# Side-chain swaps in a nanobody against 6-carboxy-5,6,7,8-tetrahydropterin synthase

Target sequence: MFKITVQKNFSASHIIRGYPGECGRLHGHNWKVKVVVKTEKLDRYGMAIDFKEISEILNDIIEKVDHYHLNDIPPFDKEQPTAENIAKFFYDEVKQRLSGREGVEIDFVEIWETEKYSAIYQEL

Starting nanobody (VHH): QWQLVESGGGLVQAGGSLRLSCTASGFLLSDHPNAWYRQTAGNEREWVAFIWRSGSPEYAKSVKGRFTISRDNAKNTVYLQMNSLKPEDTAVYYCATVEKAKGYYGDTHWGQGTPVTVSS

Predicted structure:
């Protein structure tokens, strides 16, 4: 089993609607997203997948959220824009983009809201 | 300065089609995500379709497969093609553009709305 990690940052504001504490007020973070993909086999160059390919996938997803107020864009116009739900958003987006790639699948996504706190979304 | 003007609403029989248009002035639609929302009397506006800056579309479950959002950058116009219309689609339809946050504050710009009535 081989695993490849790519991580990037984006800036976005959010509100956790109806929450009584600090998260229930308008605030922003420099978010870190970590994507881990896995494979059983290497290609003829000894690589699981080119880092550039995963990086470009992640850039495309980041363009949807970077410098936005998350509550204004789907799915966060209905779902709470928590680190947990943001992790699931990135997971689903990466999974879709990898669906045509043989032998490579997403393992998990980790979202860092701050330098100290993160949430992970993983399936099975 | 930023204006969104919807057109193309009207009365149509169930199973029919309409095409809504929304023309922007004072800014380029292609610089932002654009959306169509709808509202029935006494209810909140609900999201119908979204088009990202890239041109990639997203749809609410209730309209997926029947509605198509598109954008013509040369005309600075976003469209909603509505096919297989149902009485439940009766609403005022609003064009929207989502602006990038300034500091922490996001903003959404709205048109005046165009009414659509689907008769049985």
């Amino acid at each position: 089993m081989f695993k490849i990690t790519v991580q990037k940052n984006f800036s976005a504001s959010h509100i956790i609607r109806g929450y009584p504490g600090e998260c229930g007020r308008l605030h922003g973070h420099n978010w870190k997203v970590k994507v881990v993909v896995k494979t059983e086999k290497l290609d003829r160059y000894g690589m699981a997948i080119d880092f550039k390919e995963i990086s470009e996938i992640l850039n495309d997803i980041i363009e949807k959220v970077d410098h936005y107020h998350l509550n204004d864009i789907p799915p966060f116009d209905k779902e709470q824009p928590t680190a947990e739900n943001i992790a699931k958003f990135f997971y689903d987006e990466v999974k879709q983009r990898l669906s045509g790639r043989e032998g490579v699948e997403i393992d998990f996504v980790e979202i860092w809201e701050t330098e100290k706190y993160s949430a992970i979304y993983q399936e099975l | 300065q930023w204006q969104l003007v919807e057109s193309g609403g009207g009365l149509v029989q169930a199973g029919g089609s309409l095409r809504l248009s929304c023309t922007a002035s004072g800014f380029l639609l292609s610089d932002h995500p654009n959306a169509w929302y709808r509202q029935t009397a006494g209810n909140e506006r609900e999201w119908v379709a979204f088009i990202w800056r890239s041109g990639s579309p997203e749809y609410a479950k209730s309209v997926k497969g029947r509605f198509t959002i598109s954008r013509d950058n040369a005309k600075n116009t976003v469209y909603l093609q509505m096919n297989s219309l149902k009485p439940e689609d009766t609403a005022v339809y609003y064009c929207a553009t989502v602006e990038k946050a300034k500091g922490y504050y996001g903003d959404t710009h709205w048109g005046q709305g165009t009414p659509v009535t689907v008769s049985s």

The target is a bacterial 6-carboxy-5,6,7,8-tetrahydropterin synthase, and the site combines loops with neighboring helices and strands. The binder's CDR1 and CDR3 gather around target Y68, and CDR3 extends to target S13 and L26–G28. CDR2 meets target E63, K64, I73 and P74, with the binder's framework W47 also resting on that proline. Numbering is sequential along each chain, not an antibody scheme.

Every structure and binding effect here is a computational prediction, not a measurement.

## Around the target's Y68 and P74

Start with V98→R and K100→F in CDR3, where both original residues lie against target Y68. The change is predicted to hurt binding badly. The variant has no reliable pose, so its contacts can't be read. Arginine may be too long for the valine's space, or phenylalanine too rigid to replace lysine, but the two effects can't be separated.

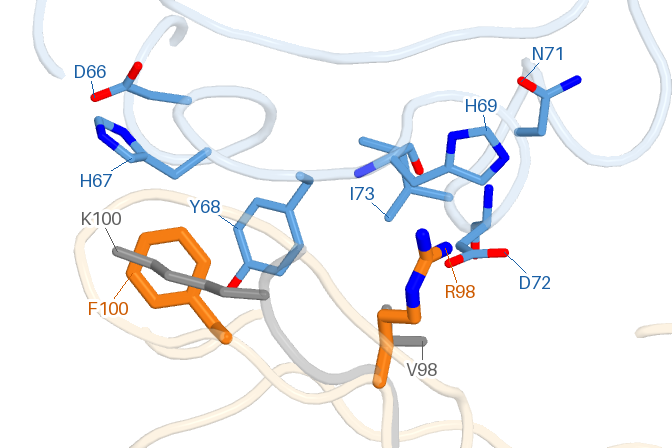
V98→R and K100→F laid onto the earlier pose near target D66–H69 and N71–I73, with old side chains gray, new ones orange and target residues blue. These views use one predicted model apiece and draw its polar contacts as dashes; the discussion ignores those that don't recur across predictions.

The next variant pairs F50→S in CDR2 with K100→R. Binder F50 covers target P74, while K100 leans on target Y68. Against the working design, still the starting sequence, it likely loses on binding by a wide margin. No dependable complex emerges. Arginine keeps the charge, whereas serine gives up a whole ring against the proline, so I suspect F50→S more, though it isn't tested alone.

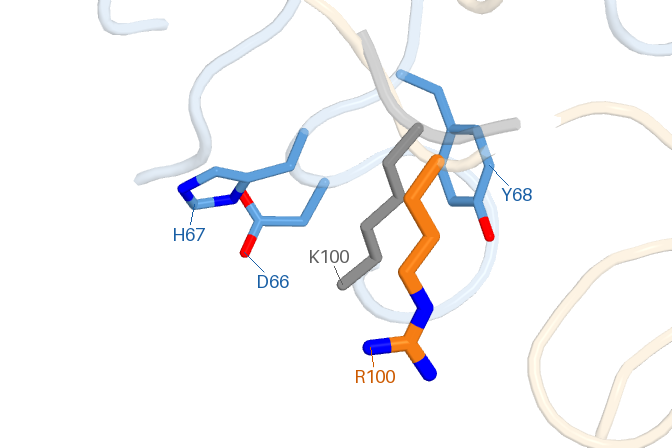
K100→R laid onto the earlier pose beside target D66, H67 and Y68.

## CDR2 and the target's E63 and K64

Now take E58→D in CDR2 with D107→N in CDR3. Binder E58 forms a salt bridge with target K64 but sits near the like-charged target E93, and binder D107 grazes target D72. Here's what the pair does to this binder: it raises predicted affinity.

D58 keeps both the bridge and the acidic neighbor, and N107 makes a backbone hydrogen bond to target D72. In the framework, binder E46 gains a salt bridge with target K78, and W47 settles against target D77. Removing a negative charge beside D72 plausibly eases repulsion, although the shorter acid at 58 may contribute. Both swaps carry forward.

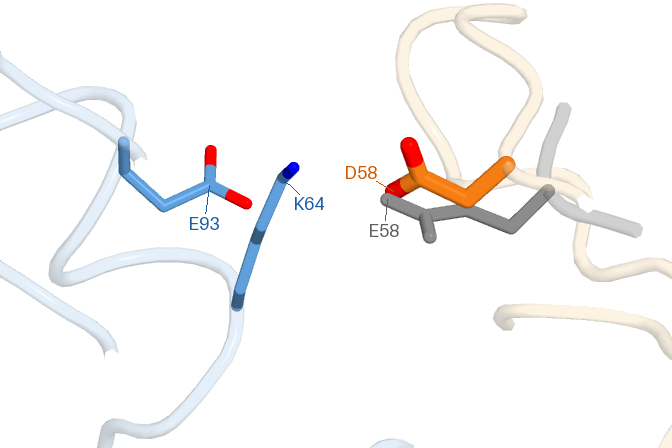
E58→D with target K64 and E93.

F50→Y and W52→M alter two CDR2 aromatics. Both currently contact target I73 and P74, and W52 also lies along target K64. So, this variant versus the working design: it is expected to bind far more weakly. Its placement is uncertain. Methionine lacks tryptophan's broad, flat face, and tyrosine's hydroxyl may fit poorly against a nonpolar patch.

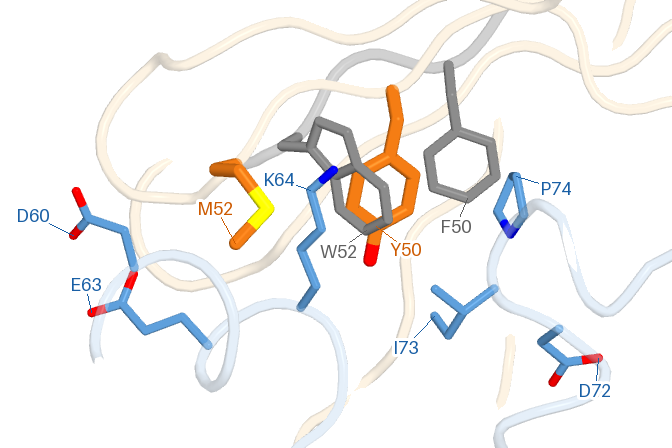
F50→Y and W52→M near target E63, K64, I73 and P74.

Another variant combines W52→M with R53→T. Here the residues replaced are the tryptophan over target K64, I73 and P74 and the arginine bridging to target E63. The change sharply hurts modelled binding. Again there is no trustworthy pose. Two losses sharing W52→M cast suspicion on that swap, but giving up the salt bridge could be costly too.

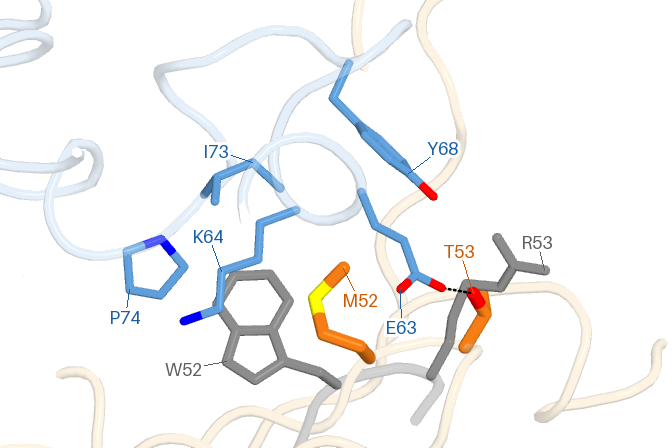
W52→M and R53→T with target E63, K64, Y68, I73 and P74.

## The surface from target Y68 to L26

P33→F in CDR1 comes with Y104→E in CDR3. Binder P33 touches target Y68, while Y104 spreads over target S13, L26, H27 and G28 and makes a backbone hydrogen bond to S13. Against the working design, the pair likely loses heavily on binding. The bound arrangement is unresolved. Glutamate is probably a poor substitute for the ring's packing, and phenylalanine could crowd target Y68 or reshape CDR1.

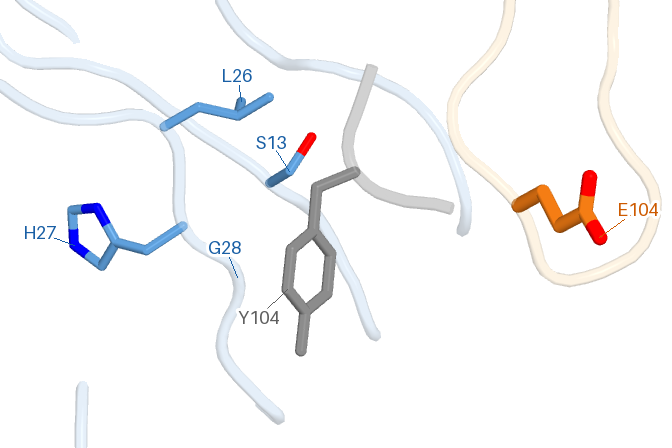
Y104→E laid onto the earlier pose with target S13, L26, H27 and G28.

V98→L is a single swap, at a valine that contacts target Y68 and D72. Here's what it does: it lowers predicted affinity. With no convincing pose, the reason is a guess, but leucine is also hydrophobic, which points to size or shape. A tight space would also fit the earlier loss involving arginine here.

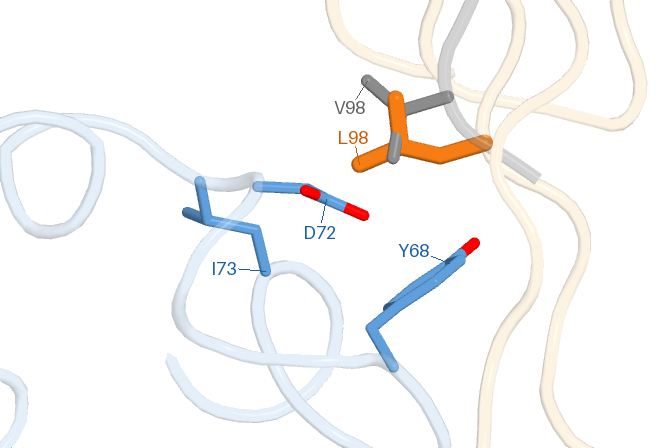
V98→L beside target Y68, D72 and I73.

Y105→R replaces a CDR3 tyrosine that rests on target L26. Set beside the working design, the variant is predicted to bind much more tightly. R105 only brushes L26, so the contacts don't explain the gain. Positive charge might suit a site with several acidic residues. The swap joins the working design.

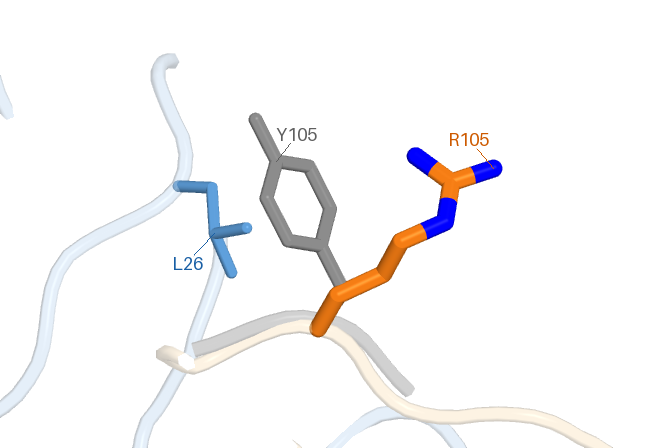
Y105→R next to target L26.

## Around the target's D72

Next come L29→F in CDR1 and T108→I in CDR3. Binder L29 has no consistent target contact, and T108 just reaches target D72. The change is about neutral for computed binding. F29 makes no lasting contact either, while I108 now packs against D72. That packing may be worth little, or F29 may offset it. This variant is not kept.

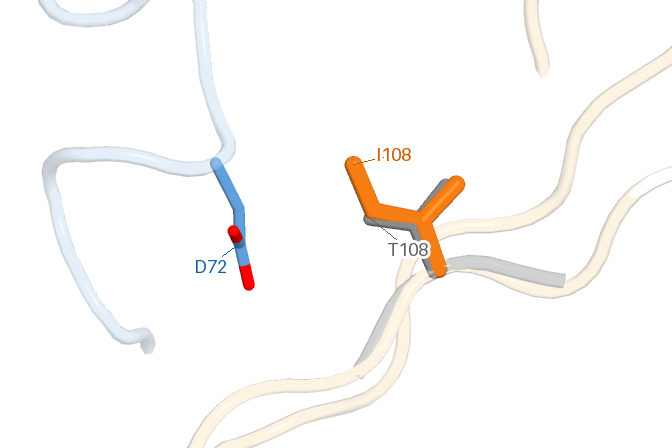
T108→I, from the variant with L29→F, beside target D72.

T108→I is then paired with P57→T in CDR2. Binder P57 has no regular partner on the target, and T108 still only skims target D72. Against the working design, this pair likely wins on binding.

I108 again sits against D72, T57 has no stable contact, and binder W47 gains a hydrogen bond to target D77. Replacing proline may let the nearby backbone settle differently. The two I108 variants suggest that the accompanying swap matters, but neither isolates isoleucine's effect. Both T57 and I108 carry forward.

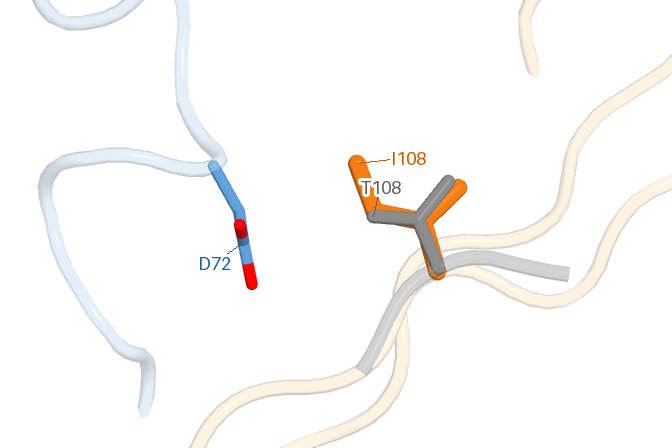
T108→I, from the variant with P57→T, beside target D72.

## Across CDR2 and CDR3

Consider R53→S with G106→P. Binder R53 holds target E63 through a salt bridge and a hydrogen bond to its backbone, while G106 lightly touches target H69 and D72. The change is predicted to hurt binding severely. No well-defined pose remains. Serine cannot reproduce arginine's reach or charge, and proline may forbid a CDR3 shape that glycine allows.

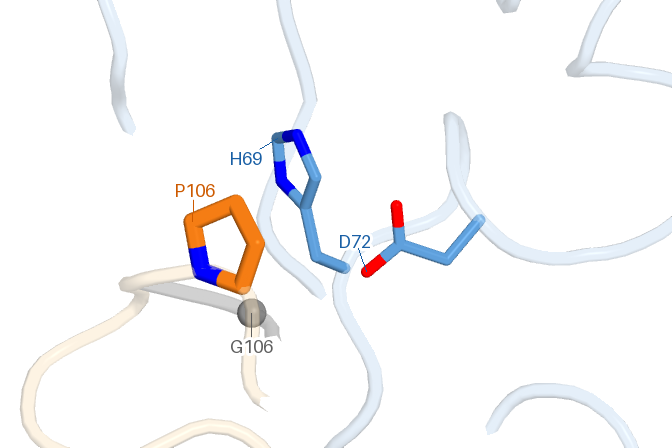
G106→P near target H69 and D72.

R105→Y and N107→D restore two starting residues. In the working design, R105 grazes target L26 and N107 now only grazes target D72. Here's what going back does: it lowers expected affinity. Yet Y105 regains its packing on L26, and D107 makes a backbone hydrogen bond to D72, so that bond doesn't require asparagine. Both swaps make CDR3 more negative, which supports the idea that charge matters more here than these contacts.

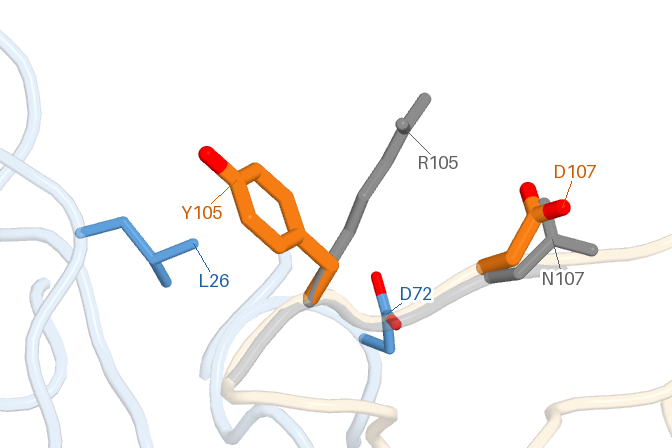
R105→Y and N107→D with target L26 and D72.

Within CDR2, R53→Y replaces the arginine paired with target E63, and S56→G removes a light touch on target K64. So, this variant versus the working design: it binds more weakly in the prediction.

Y53 packs against E63 and hydrogen-bonds to it, and binder S54 also gains a hydrogen bond there. However, the salt bridge is gone, binder W47 loses its bond to target D77, and W52 comes off target P74. Neutral hydrogen bonds apparently don't cover those losses, though glycine may also loosen the loop.

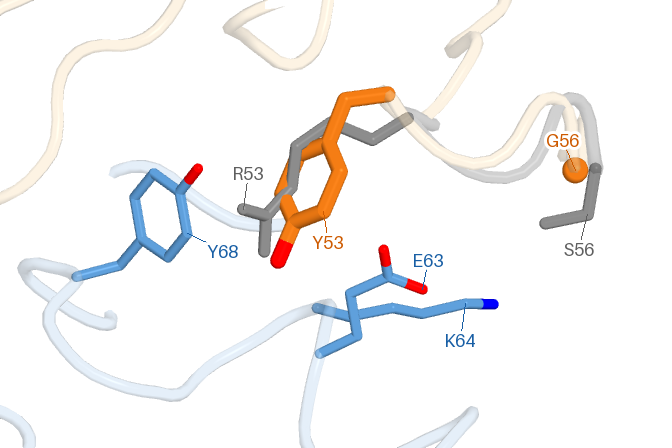
R53→Y and S56→G near target E63, K64 and Y68.

W52→F and I108→T change the ring covering target K64, I73 and P74 and the isoleucine against target D72. The variant is predicted to hurt binding greatly, and it can't be placed with any certainty. Earlier working designs held a pose with T108, so the smaller ring is the likelier cause, although that remains an inference.

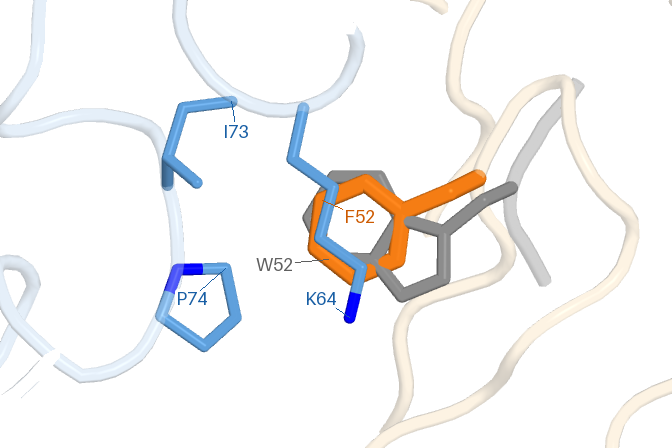
W52→F with target K64, I73 and P74.

S54→N comes with N107→S. Binder S54 has no persistent contact, and N107 sits at the fringe of target D72. Against the working design, the pair likely ties on binding. N54 just reaches target D60 and S107 still skims D72, suggesting that both positions tolerate small, neutral polar residues. Neither swap is kept.

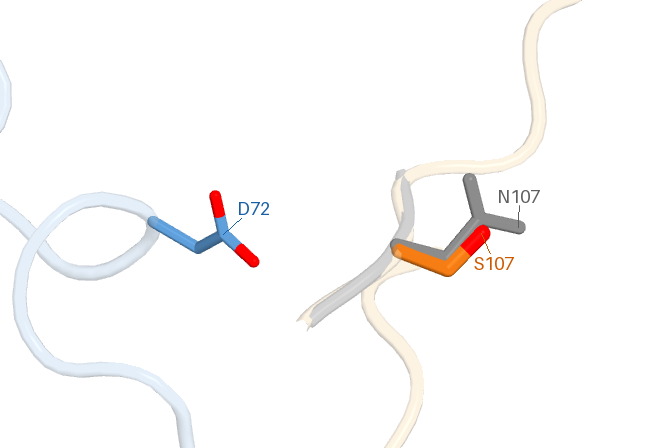
N107→S beside target D72.

## The whole interface

The best design carries P57→T, E58→D, Y105→R, D107→N and T108→I. It is predicted to bind far better than the start, with a confidently modelled interface.

Its sequence: QWQLVESGGGLVQAGGSLRLSCTASGFLLSDHPNAWYRQTAGNEREWVAFIWRSGSTDYAKSVKGRFTISRDNAKNTVYLQMNSLKPEDTAVYYCATVEKAKGYRGNIHWGQGTPVTVSS

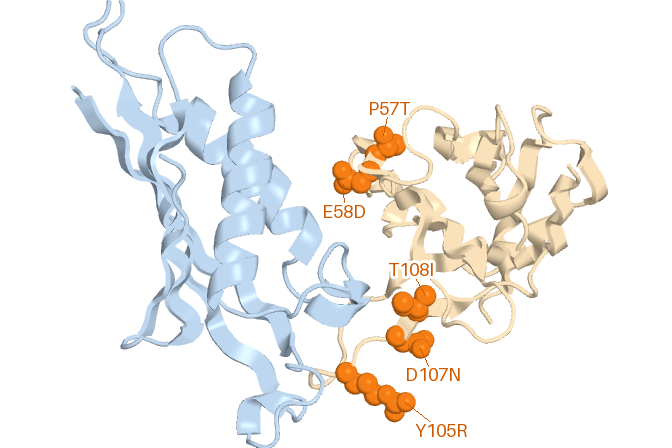
The final complex, with the target pale blue, the binder pale orange and side chains that differ from the start as orange spheres.

The predictions favor an aromatic cover for target P74, made of binder W47, F50 and W52, with W52 extending to target K64 and I73 and W47 hydrogen-bonding to target D77. Beside it, they favor complementary charges: R53 for target E63 and an acid at 58 for target K64. Target Y68 is enclosed by binder P33, a compact V98, K100 and A101, whose backbone pairs with that of target H67. Binder Y104 supplies the ring over target S13 and L26–G28. Apart from V98, the evidence for these positions comes from contacts and paired swaps.

At the edge, the predictions favor arginine over tyrosine at binder 105, a neutral polar residue at 107, and I108 together with T57. They argue against shrinking the central aromatics, enlarging V98, giving up R53, putting proline at 106 or making CDR3 more negative.